# Recognition of a HEPN domain-containing protein by a minibinder

The surface that the binder covered on its target, a HEPN domain-containing protein, was a largely helical patch of leucines, a proline, a tryptophan and a phenylalanine, interspersed with arginines and aspartates. The binder was a 67-residue chain with three helices. All structures and binding effects described here were computed, not measured.

Target sequence: MARSSALTLSTKAADLLSAALRHVRDAEHLLDPAAGYTSPDQAYHLAGYGPECARKATVSLRWLDQAIGHGVETSAADVTAFMLDLDPLARRYDVPMDAARCSALSAWRVEARYQRTGARSRSEAQALCQEAREVVDSVAVALWADGRIAEGHTPW

Starting binder: SKEEETRKRFQIPLDILIERGLVDLEEYIEDLKEMLEEVREIGFDPEDEFDYEILLEVVKEEKEKSQ

Here is the predicted structure of the unmutated complex.
């Protein structure tokens, strides 16, 4: 049996993956005209968190989850990058996010939350949501295919 | 060389985390040993085993320096 403990996502990593999927799903809902209420600004803002949460969920070394005091979910972005550089298994889930492939994601900044209502068009928000969905799904599918998600705990 | 490039790739972020007091080298060594055993058993990618072996060496060397 015993292949489980080091490779199975920690509770924090599983929570981050679940949050990543939620952020994208909620963003897509806010762009769906059938939903009754739409908000491209909020969809844009939420979708950008998806890839960040998914990337953090790929940290496989448990000391990294606990050694920083607040865990991976609260680490500054530069510390998260250093942790991923020190986690060879995380390379399996690296999704290329350069500007040529992910132009909307590369431009996204958390400061979008301060922008005026109407700052983001529907098409801008749709582009970000599409890129974010691809990243988050790619990570989730790869983690699941590798047996890293505990049976009965799929977060989608 | 591939080994030398790999060691540098690990040494730079490790040095930063050590300087910030964010790493427990003994715990890290134990986790790396567990992960190396797992990747040898599963065989996802031969590069994983190589990387974990190099990383384990780098972290052990850092622990010896701290003594």
């Amino acid at each position: 049996m015993a292949r489980s403990s080091a490779l199975t996502l920690s509770t924090k990593a599983a929570d981050l993956l679940s949050a990543a999927l939620r952020h994208v799903r909620d963003a897509e809902h806010l762009l769906d005209p059938a939903a009754g209420y739409t908000s491209p600004d909020q969809a844009y803002h939420l979708a950008g968190y998806g890839p960040e949460c998914a990337r953090k969920a790929t940290v496989s070394l448990r000391w990294l989850d606990q050694a920083i005091g607040h865990g991976v979910e609260t680490s500054a972005a530069d510390v998260t990058a250093f942790m991923l550089d020190l986690d060879p298994l995380a390379r399996r889930y690296d999704v290329p996010m350069d500007a040529a492939r992910c132009s909307a994601l590369s431009a996204w900044r958390v400061e979008a939350r301060y922008q005026r209502t109407g700052a983001r068009s529907r098409s801008e928000a749709q582009a970000l949501c599409q890129e974010a969905r691809e990243v988050v799904d790619s990570v989730a599918v790869a983690l699941w295919a590798d047996g890293r998600i505990a049976e009965g705990h799929t977060p989608w | 060389s591939k080994e030398e490039e790999t060691r540098k790739r690990f040494q730079i972020p490790l040095d930063i985390l050590i300087e910030r007091g964010l790493v427990d080298l003994e715990e890290y060594i134990e986790d790396l040993k567990e992960m190396l055993e797992e990747v040898r058993e599963i065989g996802f990618d031969p590069e994983d085993e190589f990387d974990y072996e190099i990383l384990l060496e780098v972290v052990k060397e850092e622990k010896e320096k701290s003594q």

Binder helix 1 lay against target Phe82, Asp85 and Leu86. Helix 2 ran from target Trp63 and Leu61 to Ala6 and Leu7, while helix 3 and the loop before it covered target Pro88 and Leu89. Each trial altered the working design, meaning the best so far. Swapped residues are always the binder's, and the partners they touched are the target's.

## Trial 1: p.Ile42Asp, p.Phe44Val, p.Tyr52Leu

Ile42 in helix 2 touched Leu7, and loop residue Phe44 met Leu89, Arg92 and Asp146. Tyr52 in helix 3 covered Pro88 and Leu89, hydrogen-bonding to the latter's backbone.

The variant's predicted affinity decreased, and the starting design was kept. Asp42 only grazed Leu7, Val44 had no steady partner, and Leu52 retained just Pro88. Removing aromatic rings and adding a charge probably left the target's leucines poorly covered.

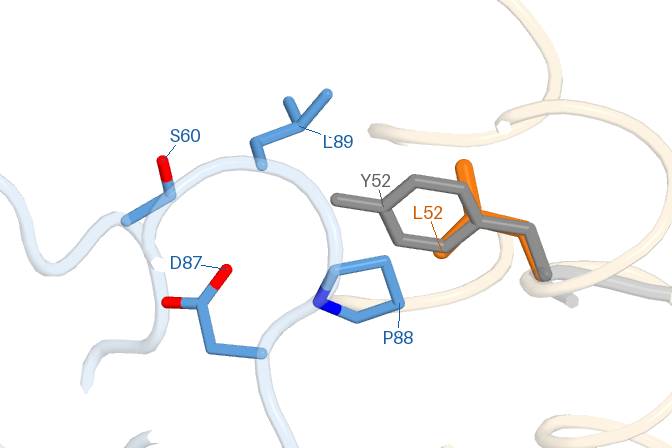
The p.Tyr52Leu swap, with the old side chain gray, the new one orange, and target residues including Pro88 and Leu89 blue. Each close-up shows one of several predicted models, with close polar atoms joined by dashes; a bond that most other predictions lack is treated as absent in the text.

## Trial 2: p.Tyr28Arg, p.Asp51Tyr, p.Tyr52Leu

Tyr28 in helix 2 rested against Leu61 and Trp63 and hydrogen-bonded to the Leu86 backbone. In helix 3, Asp51 touched Pro88 and formed a salt bridge with Arg91, while Tyr52 covered Pro88 and Leu89.

For these swaps, predicted binding was far lower. The binder could not be placed reliably, so its contacts were unknown. One plausible cost was the charge of Arg28 among nonpolar groups.

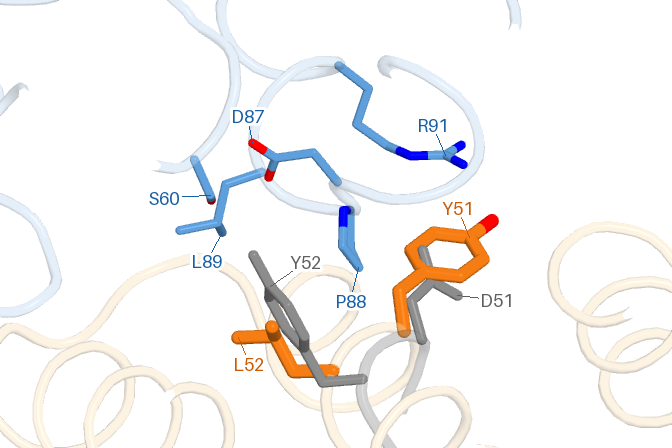
The p.Tyr52Leu and p.Asp51Tyr swaps with target Pro88, Leu89 and Arg91.

## Trial 3: p.Pro13Phe, p.Tyr28Glu, p.Asp51Met

Pro13 in helix 1 met Phe82, Asp85 and Leu86. Tyr28 lay against Leu61 and Trp63, and Asp51 paired with Arg91.

The predicted effect was much weaker binding. The binder shifted, with Phe13 reaching Trp63 and Leu64. Glu28 hydrogen-bonded to Trp63 but left Leu61, and Met51 lost the salt bridge. Bulk at position 13 and charge at 28 may both have disturbed the fit.

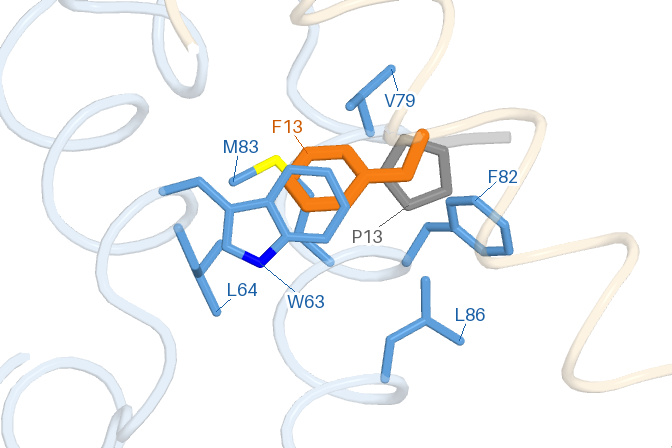
The p.Pro13Phe swap with target Trp63, Leu64, Phe82 and Leu86, the old binder superimposed on the new pose.

## Trial 4: p.Val23Thr, p.Glu38Gln, p.Ile42Leu

Loop residue Val23 touched Trp63. In helix 2, Glu38 met Ala6 and Leu7, and Ile42 met Leu7.

In predicted binding, this was a large step backward from the working design. The new side chains kept those partners except Ala6. Elsewhere, binder Phe10 and Leu14 left target Leu86, and binder Asp31 lost its hydrogen bond to the Trp63 backbone. The local contacts did not explain so large a loss from such conservative swaps.

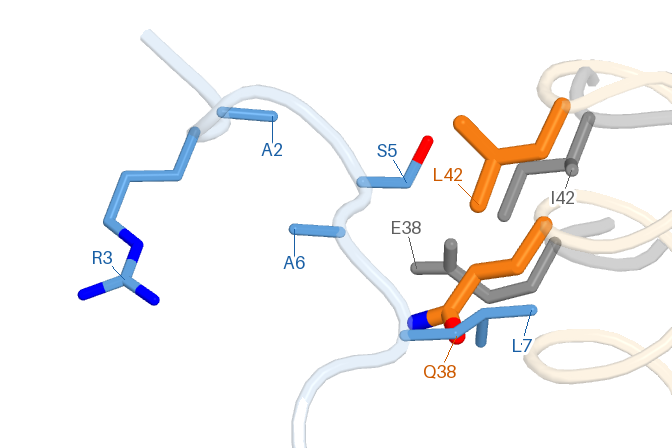
The p.Glu38Gln and p.Ile42Leu swaps with target Arg3, Ala6 and Leu7.

## Trial 5: p.Asp31Asn, p.Glu38Gln, p.Tyr52Arg

Asp31 in helix 2 touched Trp63 and hydrogen-bonded to its backbone. Glu38 adjoined Ala6 and Leu7, and Tyr52 covered Pro88 and Leu89.

The variant's computed affinity decreased sharply, and no dependable pose emerged. Removing two acids and adding an arginine may have suited this arginine-bearing surface poorly.

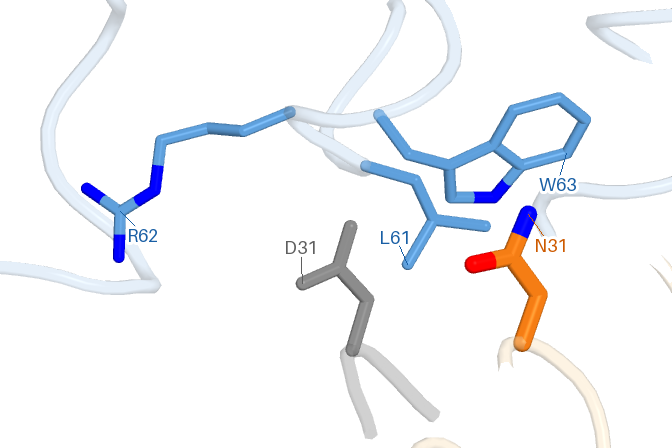
The p.Asp31Asn swap with target Leu61, Arg62 and Trp63, the variant superimposed on the earlier pose.

## Trial 6: p.Leu14Phe, p.Glu27Leu, p.Asp51Ile

Leu14 in helix 1 touched Leu86, Glu27 in helix 2 brushed Trp63, and Asp51 met Pro88 and Arg91.

For this set, modelled binding was lower. Leu27 settled against Arg62 and Trp63, but Phe14 scarcely reached Leu86, and Ile51 kept only Pro88. The added nonpolar contact apparently did not offset losses that included the Arg91 salt bridge.

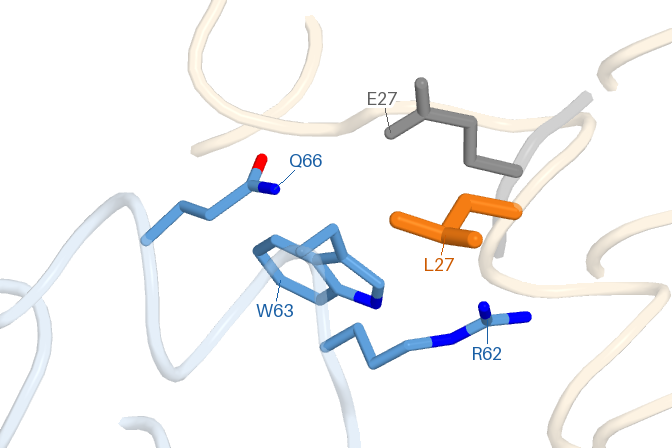
The p.Glu27Leu swap with target Arg62, Trp63 and Gln66.

## Trial 7: p.Leu22Asp, p.Tyr28Asp, p.Ile42Tyr

Loop residue Leu22 touched Val79, Tyr28 met Leu61 and Trp63, and Ile42 met Leu7.

The expected effect was far weaker binding, and the binder's position was uncertain. Carboxylates are costly to remove from water, so aspartates facing hydrophobic partners were a likely cause.

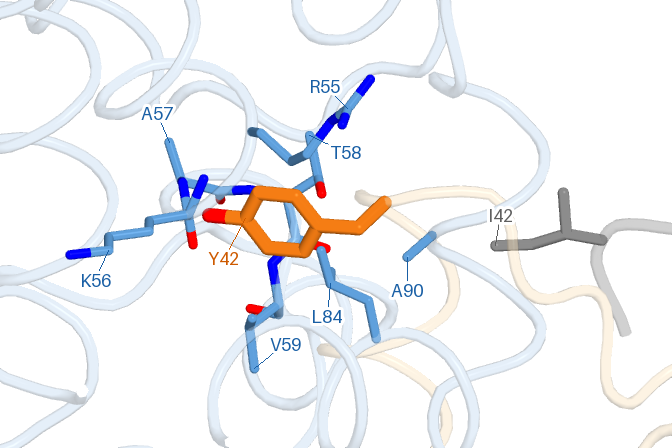
The p.Ile42Tyr swap with target residues including Val59, Leu84 and Ala90, the variant superimposed on the earlier pose.

## Trial 8: p.Tyr28Phe, p.Asp51Glu, p.Leu55Ile

Tyr28 touched Leu61 and Trp63 and bonded to the Leu86 backbone. Asp51 paired with Arg91, and Leu55 in helix 3 spanned Leu86 and Pro88.

In computed binding, the variant fell far behind the working design. Phe28 kept the ring contacts without the hydrogen bond, and Glu51 kept the salt bridge. Ile55 lost Pro88, and binder Phe44 lost target Asp146. The β-branched isoleucine may have fitted poorly, although no swap was tested alone.

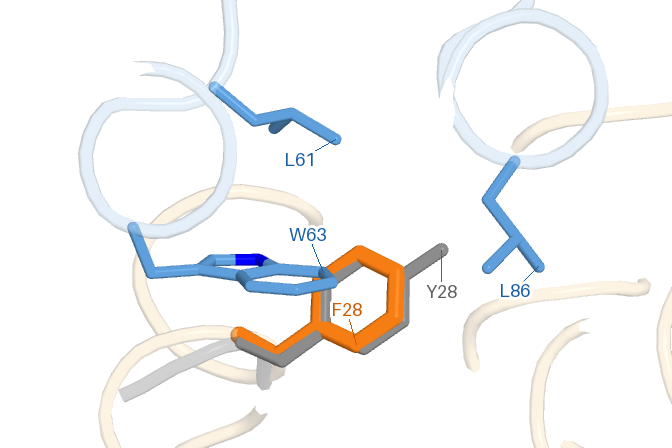
The p.Tyr28Phe swap with target Leu61, Trp63 and Leu86.

## Trial 9: p.Arg9Lys, p.Ile16Val, p.Leu55Pro

In helix 1, Arg9 sat near the like charge of Arg91, and Ile16 touched Phe82. Leu55 spanned Leu86 and Pro88.

The variant's predicted affinity decreased greatly, with no trustworthy arrangement of the complex. Proline lacks a backbone amide hydrogen and may have distorted helix 3.

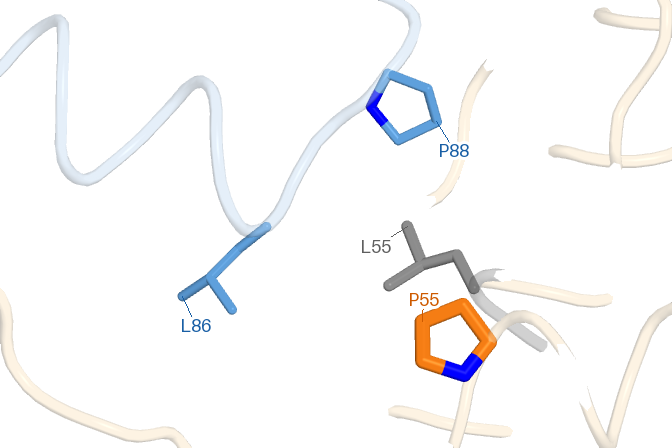
The p.Leu55Pro swap with target Leu86 and Pro88.

## Trial 10: p.Pro13Ile, p.Leu22Met, p.Leu55Met

Pro13 met Phe82, Asp85 and Leu86, Leu22 touched Val79, and Leu55 lay across Leu86 and Pro88.

For these swaps, computed binding was much lower. Ile13 kept proline's partners, but Met22 made only glancing contacts and Met55 lost Pro88. Binder Arg9 gained a salt bridge to target Asp85, while binder Tyr52 lost its hydrogen bond. The flexible methionines perhaps fitted less snugly than the leucines.

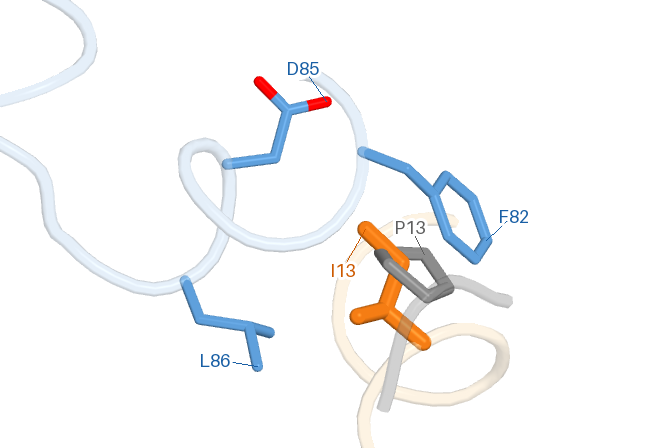
The p.Pro13Ile swap with target Phe82, Asp85 and Leu86.

## Trial 11: p.Tyr28Ile, p.Glu38Trp, p.Tyr52Asn

Tyr28 rested on Leu61 and Trp63, Glu38 on Ala6 and Leu7, and Tyr52 on Pro88 and Leu89.

The modelled effect was far weaker binding. No pose was secure enough to interpret, but losing both tyrosine rings plausibly removed much of the hydrophobic contact.

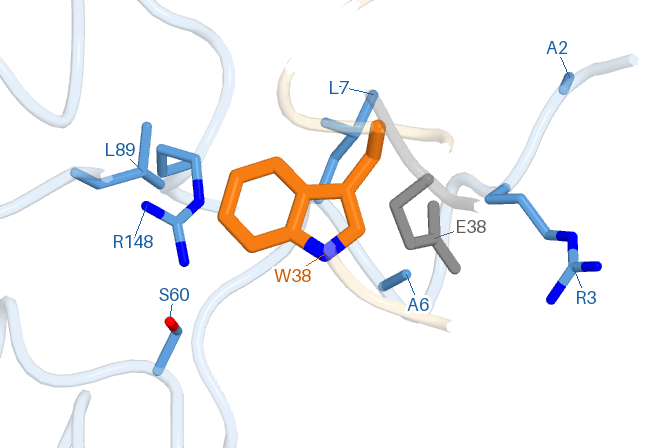
The p.Glu38Trp swap with target Ala6, Leu7, Ser60 and Leu89.

## Trial 12: p.Ile16Thr, p.Asp31Glu, p.Leu32Phe

Ile16 touched Phe82, Asp31 bonded to the Trp63 backbone, and Leu32 in helix 2 met Leu61.

In modelled binding, this was a step backward. Thr16 kept Phe82, Glu31 formed a salt bridge and a backbone hydrogen bond with Arg62, and Phe32 moved to Pro88. Binder Phe10, Leu14 and Leu17 all lost target Leu86, which may have outweighed the gains.

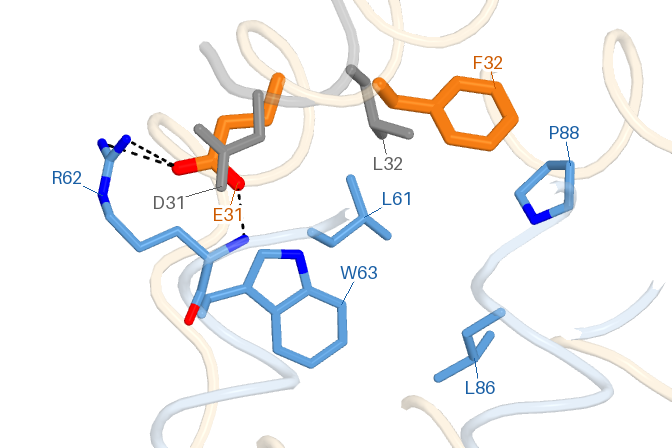
The p.Asp31Glu and p.Leu32Phe swaps with target Leu61, Arg62, Trp63 and Pro88.

## Trial 13: p.Glu27Gln, p.Phe44Pro, p.Leu55Met

Glu27 brushed Trp63, Phe44 met Leu89, Arg92 and Asp146, and Leu55 spanned Leu86 and Pro88.

The variant's expected affinity decreased. Gln27 engaged Trp63 more fully and Met55 kept both partners, but Pro44 merely skimmed Leu7 and Arg92. As in trial 1, losing the loop's aromatic ring was a plausible cost, despite a new salt bridge from binder Asp45 to target Arg92.

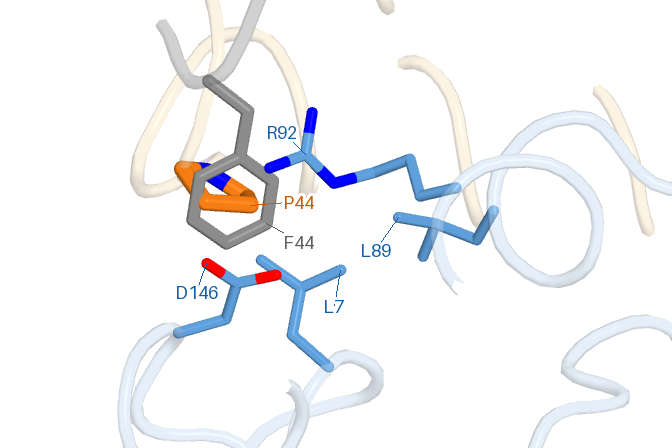
The p.Phe44Pro swap with target Leu7, Leu89, Arg92 and Asp146.

## Trial 14: p.Pro13Asn, p.Val23Phe, p.Glu34Trp

Pro13 met Phe82, Asp85 and Leu86, Val23 touched Trp63, and Glu34 in helix 2 formed a salt bridge with Arg62.

For this combination, predicted binding was far lower. The binder shifted, and Asn13 hydrogen-bonded to Asp85 but gave up Phe82 and Leu86. Phe23 stayed on Trp63, while Trp34 hardly reached Ala6. Lost nonpolar contact and the missing Arg62 pairing may both have contributed.

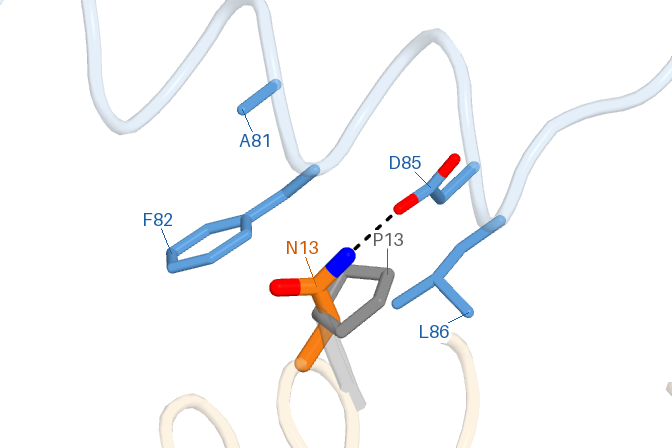
The p.Pro13Asn swap with target Phe82, Asp85 and Leu86.

## Trial 15: p.Ile16Tyr, p.Tyr28Phe, p.Asp48Val

Ile16 touched Phe82, and Tyr28 met Leu61, Trp63 and the Leu86 backbone. Asp48 in helix 3 lay at the fringe of Pro88, Leu89 and Arg92.

The predicted effect was stronger binding, and this variant became the working design. Tyr16 rested on Phe82, Phe28 on Leu61, Trp63 and Leu86, and Val48 on Leu89. Binder Asp45 gained a salt bridge to target Arg92, while binder Arg20 lost one to target Asp78. Since p.Tyr28Phe had also appeared in trial 8, the gain may have come from the aromatic pairing at position 16 or from replacing a charge beside Leu89.

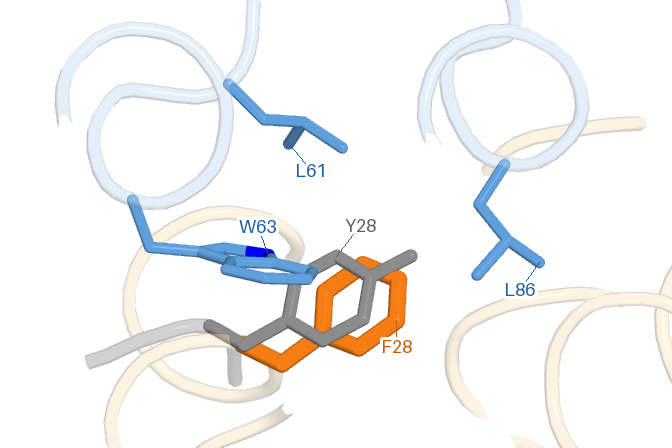
The p.Tyr28Phe swap amid target Leu61, Trp63 and Leu86.

## Trial 16: p.Pro13Ser, p.Leu17Val, p.Met35Asn

In the new working design, Pro13 met Phe82, Asp85 and Leu86, and Leu17 in helix 1 touched Met83. Met35 in helix 2 contacted Ala6, Leu7 and Ser60.

In predicted binding, this was an improvement over the working design, and the swaps were kept. Ser13 retained proline's partners and hydrogen-bonded to Asp85, Val17 reached Trp63, Met83 and Leu86, and Asn35 hydrogen-bonded to Ser60. Small side chains may have let helix 1 seat more closely. Binder Arg9 also paired with target Asp85, but that bridge had accompanied losses in trials 3, 10 and 14.

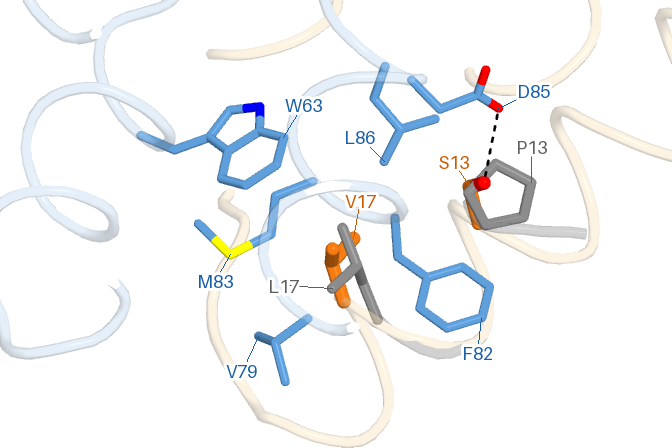
The p.Pro13Ser and p.Leu17Val swaps with target Trp63, Phe82, Met83, Asp85 and Leu86.

## The resulting design

The best design was that of trial 16, carrying p.Pro13Ser, p.Ile16Tyr, p.Leu17Val, p.Tyr28Phe, p.Met35Asn and p.Asp48Val. It was predicted to bind far better than the start, with a confidently modelled interface.

Final binder: SKEEETRKRFQISLDYVIERGLVDLEEFIEDLKENLEEVREIGFDPEVEFDYEILLEVVKEEKEKSQ

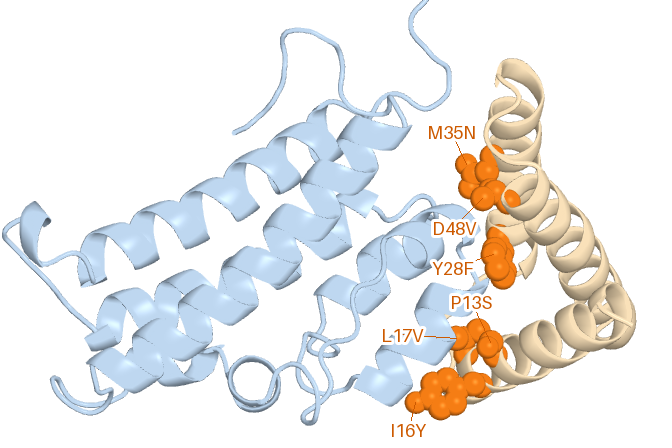
The final complex, with the target pale blue, the binder pale orange, and side chains that differ from the start as orange spheres.

## What the target wanted from a binder

Because swaps came in groups, preferences at single positions remained inferences. The predictions favored a nonpolar center: an aromatic ring at binder position 28 and valine at 17 against target Trp63 and Leu86, rings at 44 and 52 around target Leu89, and leucine at 55 across target Leu86 and Pro88. Tyrosine at 16 over target Phe82 and valine at 48 accompanied a predicted gain.

Around that center they favored matched polar groups: serine at 13 for target Asp85, asparagine at 35 for target Ser60, and acids at 27, 30, 31 and 45 for target Arg62 and Arg92. They disfavored variants with a charge at 28, larger residues at 13, no ring at 44 or 52, or replacements for binder Asp51 or Leu55. New salt bridges alone were not enough where nonpolar contact was lost.